# Side-chain requirements of a nanobody against an Anaerobacillus amino acid decarboxylase

The site on this Anaerobacillus amino acid decarboxylase poses a mixed chemical problem. Its helices and loops expose nonpolar side chains among charges of both signs, so a binder has to cover hydrophobic surface without stranding polar groups that would otherwise bond to water. The binder here is a 119-residue nanobody. All structures and binding effects described are model predictions, plausible estimates that have not been measured.

Target sequence, possibly a single domain of the enzyme: MLDVKVQGTTAIIDVRENVLRGEHPKNEVLEYVKNAKEVTRFEIHLPLKGEPMVALLQSIGLDAYIEELGAEHFRIIAKK

Starting nanobody: QVQLVESGGGLVQAGGSLRLSCAASGSTIKNSIAGWYRQAPGKQRELVAAISSTGKTVYADSVKGRFTISRDNAKNTVYLQMNSLKPGDTAVYYCNLRDLGSSGIKYYWGQGTQVTVSS

A model of the two together, with the target as the first chain:
Amino acid sequence: MLDVKVQGTTAIIDVRENVLRGEHPKNEVLEYVKNAKEVTRFEIHLPLKGEPMVALLQSIGLDAYIEELGAEHFRIIAKK
Amino acid sequence: QVQLVESGGGLVQAGGSLRLSCAASGSTIKNSIAGWYRQAPGKQRELVAAISSTGKTVYADSVKGRFTISRDNAKNTVYLQMNSLKPGDTAVYYCNLRDLGSSGIKYYWGQGTQVTVSS
């Protein structure tokens, strides 16, 4: 399932191993974000530039953007 | 046009070894995730092993310690070394390449190579 670590009001979600295993955790990430009432900031780590995930997060009202951190490593920041 | 061609399958007795190769053409593999899947009769296709462009690997629990995935970017080739083979490893093995793009993941598949492990 999802690798989620919560630090205060920030949740860190790393799906890089899920994608390597051939999983498509988009729905699981979206459901977590919708249901995480006490979280105001999400960091989502993924192996590709995830423009579709950014668009989905923006569509549910989050201020979201993506940045490249290194080889096969991107991070989406999404804020309530 | 991306093409993946598997080779190295065949008939082998239990306890034996095989090495599968997957030669890619039409795209370099160096920036892609590469993997091996297998499908036995009457079963769903399952992931056997994958290797990221940075060299990280994952394996199905049923093959850990017996199978090793590797890549040779200079030869544009992915390998699966299969040791201590069991009858339960009998399946068609498919090479897979995943190109990680800004709009999603594009999957490419080989036609498969048969591996048959006799008891």

Numbering is sequential along each chain rather than by an antibody scheme. At the start, binder Ile33 in CDR1 and Ala50, Ser52 and Val58 in CDR2 gather around target Leu20, while framework Leu47 rests on target Arg21. Binder Ser53 hydrogen bonds to target Glu72, and CDR3 reaches from target Val19 and His24 to the stretch between Pro47 and Glu51.

Every mutation is in the nanobody. Each trial is built on, and compared with, the parent sequence, meaning the best design up to that point.

## Val58→Ile/Arg98→Met

The Val58→Ile/Arg98→Met variant's predicted grip on the target is about as tight as before. In CDR2, Ile58 keeps valine's contact with target Leu20 and Arg21 but loses Glu17. In CDR3, Met98 lies against target Gly22, giving up arginine's hydrogen bonding to the backbone of Val19 and Leu20. Binder Lys56 also reaches target Leu20. Gains and losses may cancel, and the parent sequence stays.

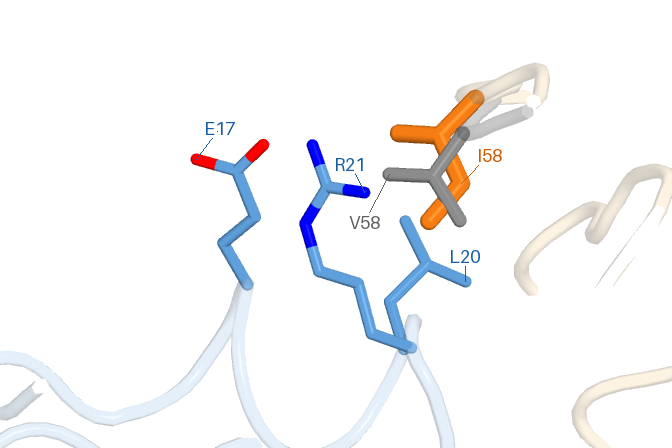
Val58→Ile near target Glu17, Leu20 and Arg21, with the old side chain gray, the new one orange and target residues blue. Each close-up shows one of several predicted models, with close polar atoms joined by dashes; the text counts only contacts that most of the models share.

## Thr54→Ser

Consider Thr54→Ser, which is predicted to worsen binding greatly. Thr54 in CDR2 rests against target Ala71, whereas the serine variant cannot be placed reliably on the target. Serine keeps the hydroxyl but lacks the methyl group, suggesting that nonpolar bulk matters here. The mutation is discarded.

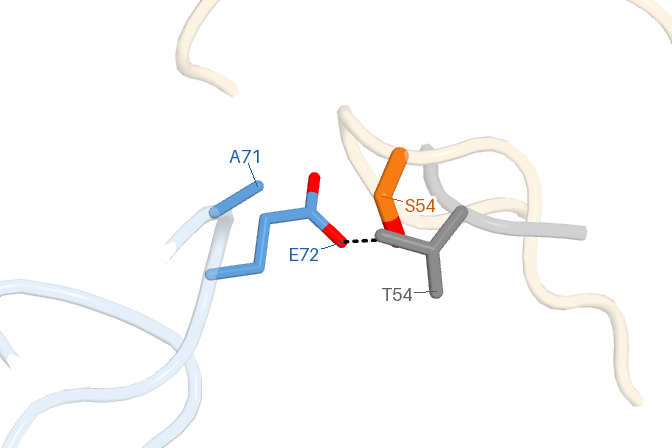
Thr54→Ser beside target Ala71 and Glu72.

## Thr54→Val/Arg98→Gln

The Thr54→Val/Arg98→Gln variant probably binds more strongly, according to the model. Val54, shaped like threonine but wholly nonpolar, keeps target Ala71 and adds contact with Glu72. Gln98 retains hydrogen bonding to the backbone of target Val19, though not Leu20, and carries no charge. Binder Ile33 gains contact with target Val19, binder Lys56 with target Leu20, and binder Ser52 hydrogen bonds to target Glu72. Either mutation could be responsible, and both enter the parent sequence.

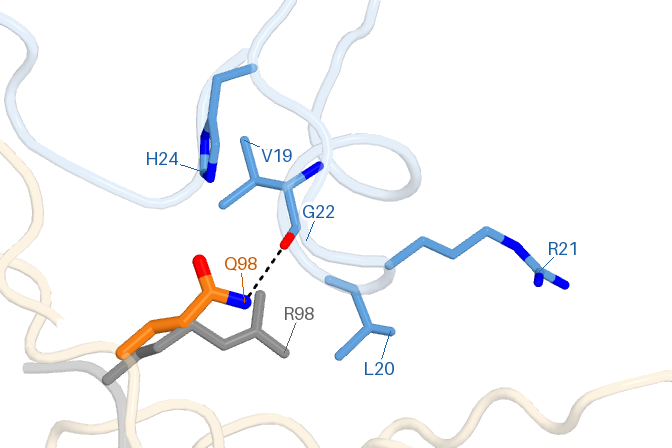
Arg98→Gln near target Val19, Leu20, Gly22 and His24.

## Leu100→Asp

Following Leu100→Asp, computed affinity decreases relative to the parent sequence. Leu100 in CDR3 covers target Pro47 and Glu72. Aspartate instead meets target Leu48 and Lys49, hydrogen bonding to the latter's backbone, while binder Ile33 trades target Val19 for Pro47 and Leu48. The new bond apparently does not repay the lost hydrophobic cover, and leucine stays.

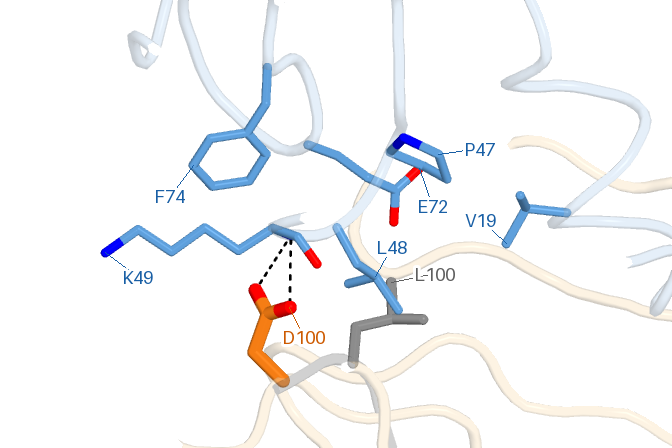
Leu100→Asp among target Pro47, Leu48, Lys49 and Glu72.

## Gly101→Ser/Gly104→Asp

The Gly101→Ser/Gly104→Asp variant's modelled hold on the target is tighter than before. Both CDR3 glycines only graze the target. Ser101 has no persistent contact, and Asp104 merely skims target Leu48 and Pro52. Binder Leu100 gains target Leu48, while binder Ser102 loses its contact with target Lys49 and its backbone bond to Glu51. These contacts do not readily explain the result, though replacing glycines may stiffen the loop. Both mutations are carried forward.

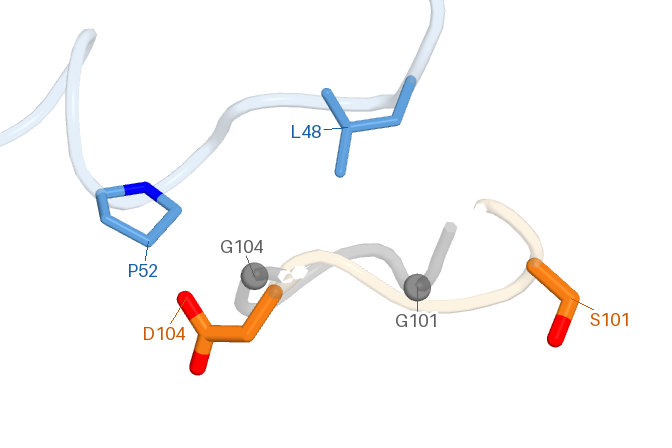
Gly101→Ser/Gly104→Asp near target Leu48 and Pro52.

## Ile33→Ser/Ile105→Phe

Ile33→Ser/Ile105→Phe is expected to worsen binding sharply. Ile33 sits against target Val19 and Leu20, but the small, polar serine hardly reaches Leu20. In CDR3, Phe105 extends isoleucine's contact with target Leu48 to Val19 and His24, while binder Gln98 loses its bond to the target Val19 backbone. Uncovering the hydrophobic patch is a plausible cause, but the ring may also displace its neighbours. Neither mutation is kept.

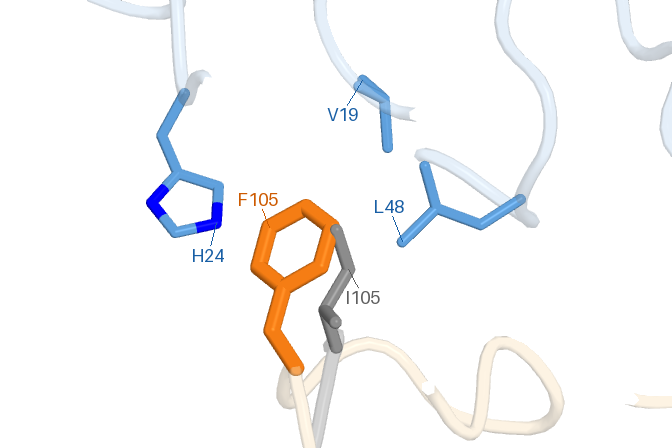
Ile105→Phe near target Val19, His24 and Leu48.

## Ser102→Ile

The Ser102→Ile variant is predicted to bind less strongly. Either residue at this CDR3 position only brushes target Leu48 and Lys49, and binder Val54 and Ile105 actually gain contacts, so the interface gives no clear explanation. A hydrophobic side chain with little to bury against may simply suit the loop poorly. Serine is retained.

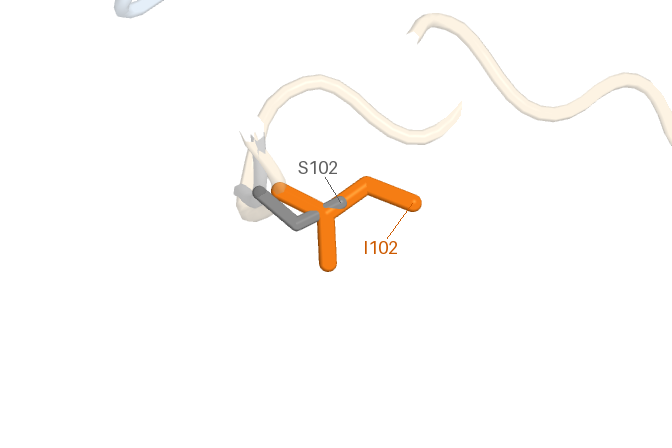
Ser102→Ile, with no target residue close enough to be drawn.

## Ser53→Arg

Predicted affinity falls from the parent sequence's level after Ser53→Arg. Ser53 in CDR2 hydrogen bonds to target Glu72 through backbone and side chain. Arginine keeps the backbone bond, forms a salt bridge with Glu72 and bonds to the target Pro47 backbone. However, binder Val54 shifts from target Ala71 to Glu72, and binder Leu100 loses target Glu72. The long side chain seems to crowd its neighbours, and it is not adopted.

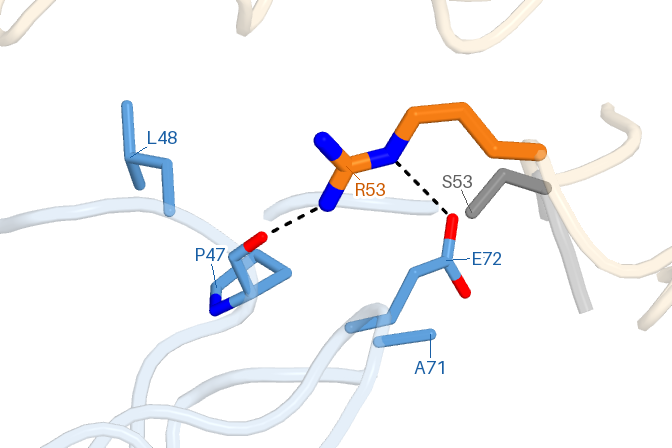
Ser53→Arg near target Pro47, Ala71 and Glu72.

## Ile33→Glu/Ser53→Ala

The Ile33→Glu/Ser53→Ala variant's expected grip is far looser than before. No dependable binding arrangement emerges, so its contacts cannot be read. Glutamate puts a charge where isoleucine meets target Val19 and Leu20, and alanine lacks the hydroxyl that bonds to target Glu72. Either could be costly, and both are dropped.

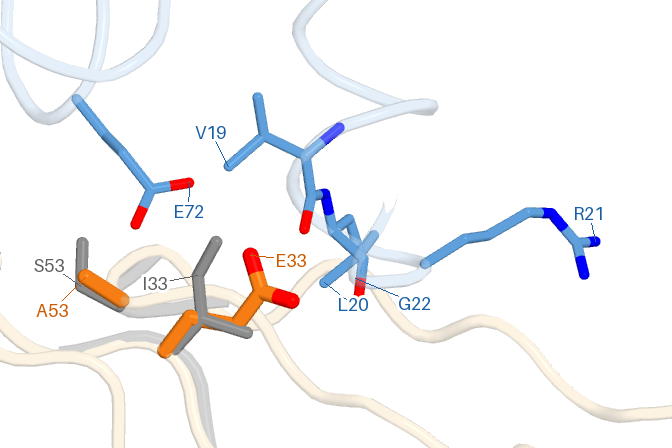
Ile33→Glu/Ser53→Ala laid onto the parent sequence's pose, near target Val19, Leu20 and Glu72.

## Val54→Ala/Ser103→Arg

Consider Val54→Ala/Ser103→Arg, which weakens modelled binding substantially. Ala54 loses valine's contact with target Ala71 and only grazes Glu72. In CDR3, Ser103 skims the target from Leu48 to Pro52, whereas arginine forms a salt bridge with Glu51. The result echoes Thr54→Ser, where that side chain also shrinks, although Arg103 may share the blame. The parent sequence stands.

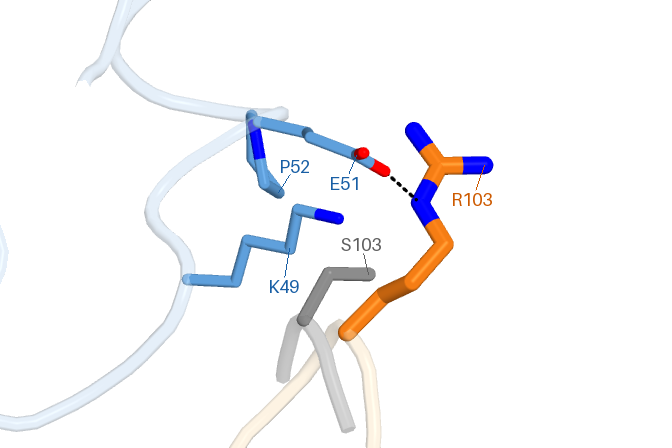
Ser103→Arg near target Lys49, Glu51 and Pro52.

## Ile33→Arg

The Ile33→Arg variant probably binds much less strongly, as computed. Arginine still touches target Leu20 and hydrogen bonds to its backbone, but contact with Val19 disappears, as does binder Gln98's bond to that residue. Made alone, this mutation shows that the position itself is sensitive, presumably because a long, charged side chain fits the nonpolar patch poorly. Isoleucine remains.

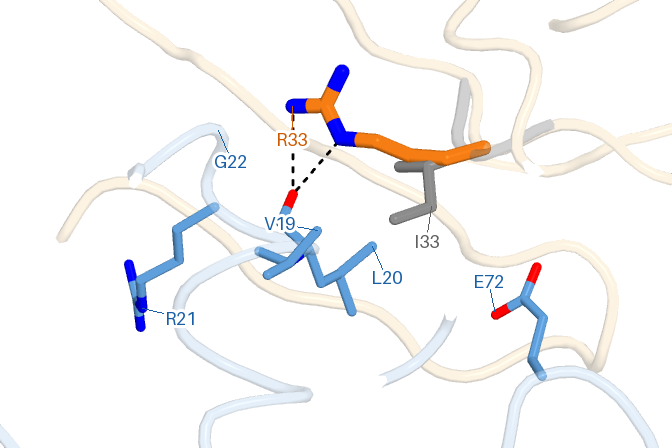
Ile33→Arg near target Val19, Leu20 and Gly22.

## Tyr107→Gln

With the parent sequence as reference, predicted affinity increases following Tyr107→Gln. Tyr107 in CDR3 hydrogen bonds to target His24 in the starting design but by now only brushes it, as does glutamine. The changes lie elsewhere: binder Gln98 gains a hydrogen bond to target His24, binder Ile105 reaches target Val19, and binder Val58 loses target Glu17. Removing the ring may let neighbouring residues settle closer. Gln107 joins the parent sequence.

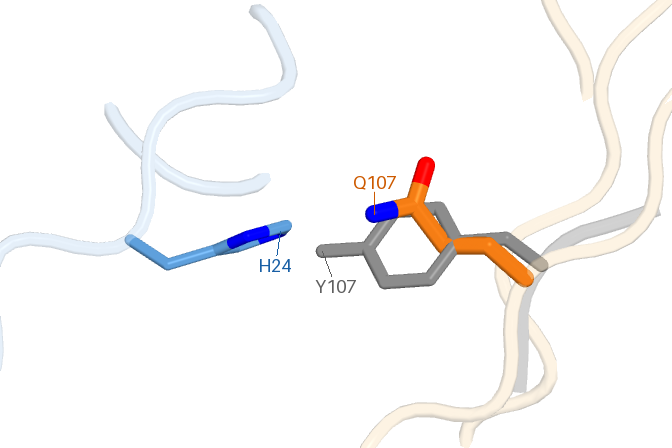
Tyr107→Gln beside target His24.

## Ile33→Leu/Ile105→Thr

The Ile33→Leu/Ile105→Thr variant's computed hold is much looser than before. Leu33 preserves contact with target Val19 and Leu20. Thr105, smaller and more polar, gives up isoleucine's close fit to target Val19 and Leu48 and only skims His24 and Leu48. The contacts point toward position 105, but leucine's different branching cannot be excluded as a cause. Both isoleucines stay.

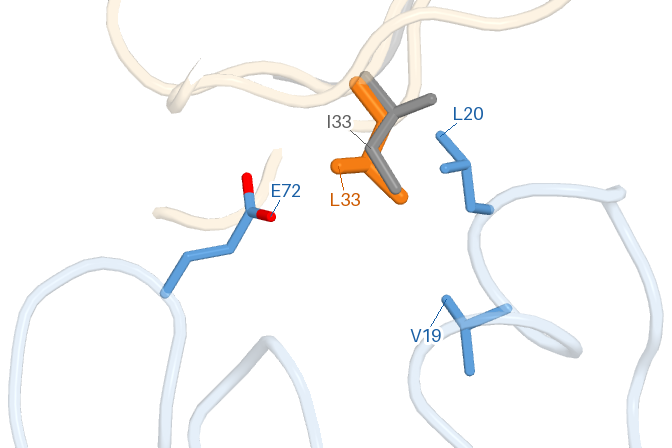
Ile33→Leu near target Val19, Leu20 and Glu72.

## Gln98→Arg

Gln98→Arg, which restores the starting residue, is expected to worsen binding greatly. Arginine bonds to the backbone of target Val19 and Leu20 but forfeits glutamine's bond to His24. Binder Lys56 loses target Leu20 and binder Ile105 loses target Val19, although binder Ser52 and Val54 gain contact with target Glu72. In this background, the shorter, neutral amide apparently fits better between Val19 and His24, and it is retained.

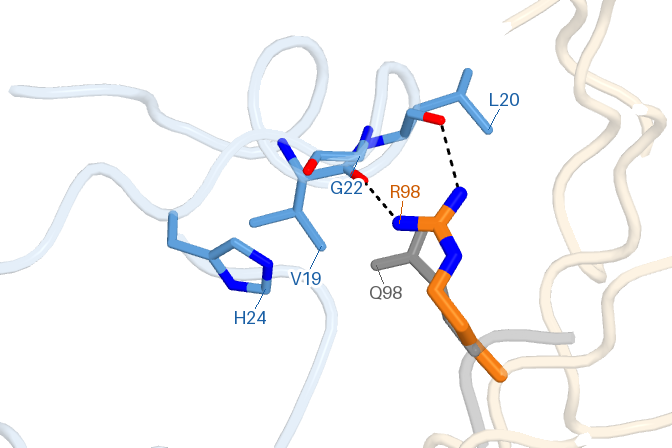
Gln98→Arg near target Val19, Leu20 and His24.

## Leu100→Pro

The Leu100→Pro variant is predicted to bind far less strongly. Leucine now spans target Pro47, Leu48 and Glu72, while proline reaches only Leu48 and may also constrain the CDR3 backbone. Like aspartate, it leaves Pro47 and Glu72 behind, suggesting that leucine's reach matters as well as its hydrophobicity. The mutation is discarded.

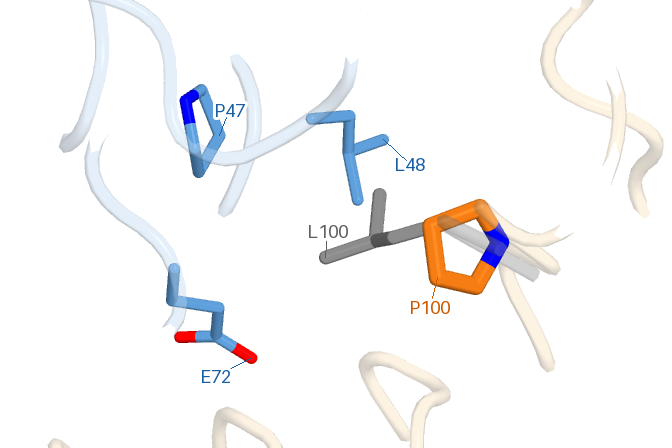
Leu100→Pro near target Pro47, Leu48 and Glu72.

## Ser103→Asn

Modelled affinity is roughly maintained after Ser103→Asn. Serine now lies against target Pro52, and asparagine keeps that contact while adding Glu51. It makes no new hydrogen bond, so the extra contact may be worth little. The parent sequence is unchanged.

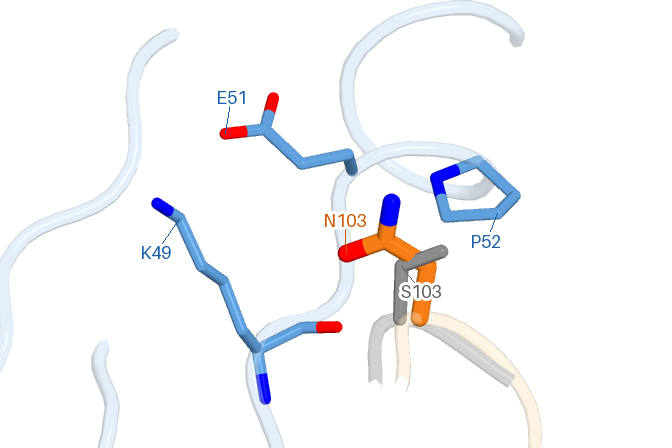
Ser103→Asn near target Lys49, Glu51 and Pro52.

## Ser52→Arg/Tyr59→Gln

The Ser52→Arg/Tyr59→Gln variant's predicted grip is looser than before. In CDR2, Ser52 grazes target Leu20 and Glu72, whereas arginine presses against both and forms salt bridges with Glu17 and Glu72, but also approaches the like charge of target Arg16. Gln59 loses tyrosine's faint contact with target Arg21. Binder Val54 leaves target Ala71, and binder Lys56 leaves target Leu20. Repulsion and lost packing may outweigh the ion pairs, and neither mutation is kept.

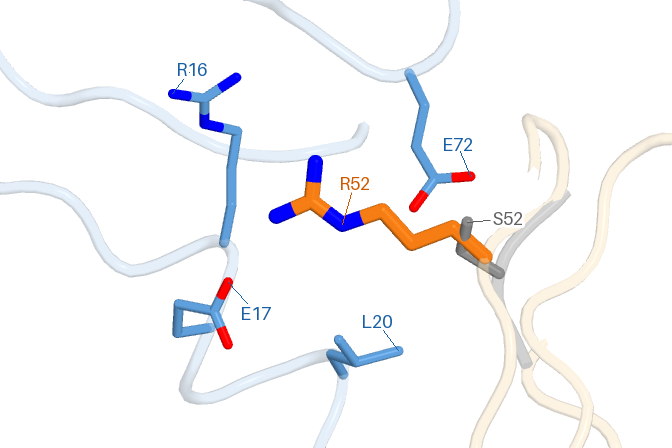
Ser52→Arg among target Arg16, Glu17, Leu20 and Glu72.

## Lys56→Ile/Gln98→Trp

Consider Lys56→Ile/Gln98→Trp, which is predicted to worsen binding severely. In CDR2, Ile56 keeps lysine's contact with target Leu20 but cannot form its salt bridge with Glu17. Trp98 lies against target Val19, Gly22 and His24 without glutamine's hydrogen bonding. Binder Leu100 also loses target Glu72, and binder Ile105 loses target Val19. Both mutations remove polar pairings, either of which could matter, and both are discarded.

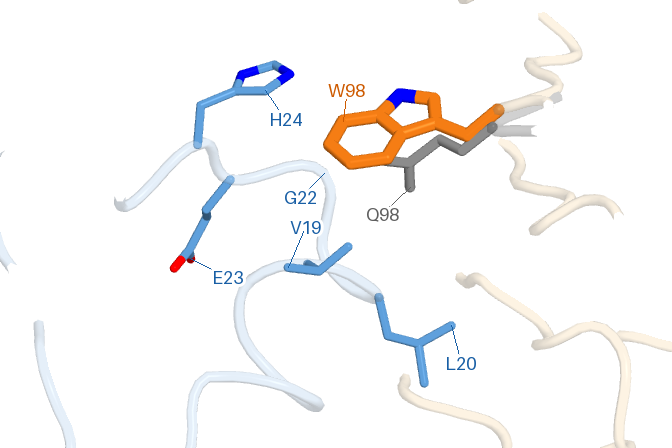
Gln98→Trp near target Val19, Gly22 and His24.

## Thr54→Val/Arg98→Gln/Gly101→Ser/Gly104→Asp/Tyr107→Gln

The best design overall carries these five mutations. It is predicted to bind far better than the starting nanobody, and its interface is modelled with confidence.

Final sequence: QVQLVESGGGLVQAGGSLRLSCAASGSTIKNSIAGWYRQAPGKQRELVAAISSVGKTVYADSVKGRFTISRDNAKNTVYLQMNSLKPGDTAVYYCNLQDLSSSDIKQYWGQGTQVTVSS

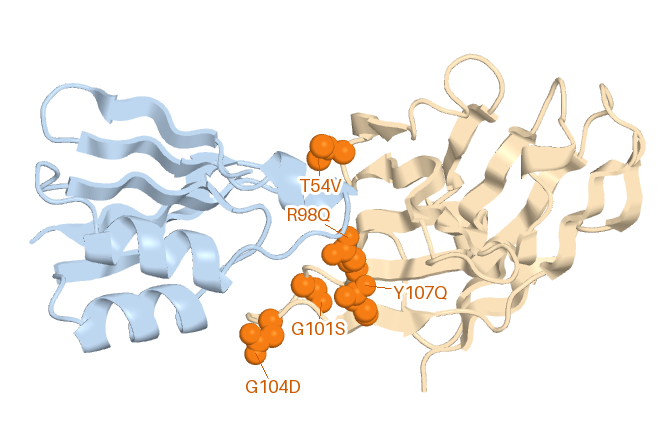
The final complex, with the target pale blue, the binder pale orange and side chains that differ from the start shown as orange spheres.

## What this target wants from a binder

The predictions favor aliphatic cover over the target's nonpolar patches. Binder Ile33 covers target Val19 and Leu20, binder Leu100 spans target Pro47, Leu48 and Glu72, and binder Ile105 links target Val19 and Leu48. Binder Val54 supplies a branched side chain against target Ala71, while binder Leu47, Ala50 and Val58 complete the cover of target Leu20 and Arg21. The evidence is most direct at positions 33, 54 and 100, which are each mutated alone.

Around this core, they favor well-fitted polar partners: a small serine at binder position 53 for target Glu72, and a neutral glutamine at 98 for the target Val19 backbone and His24. Binder Lys56 pairs with target Glu17, though its contribution is not isolated. At the CDR3 margin, the preferred residues are polar: Ser101 and Asp104 as a pair, Ser102, serine or asparagine at 103, and Gln107.

The predictions argue against shrinking or charging the hydrophobic anchors, placing proline at 100, and adding hydrophobic bulk at 102. They also discourage reaching for the target's glutamates with arginine, since every variant that gains a salt bridge this way also loses contact with target Ala71 and is expected to bind more weakly.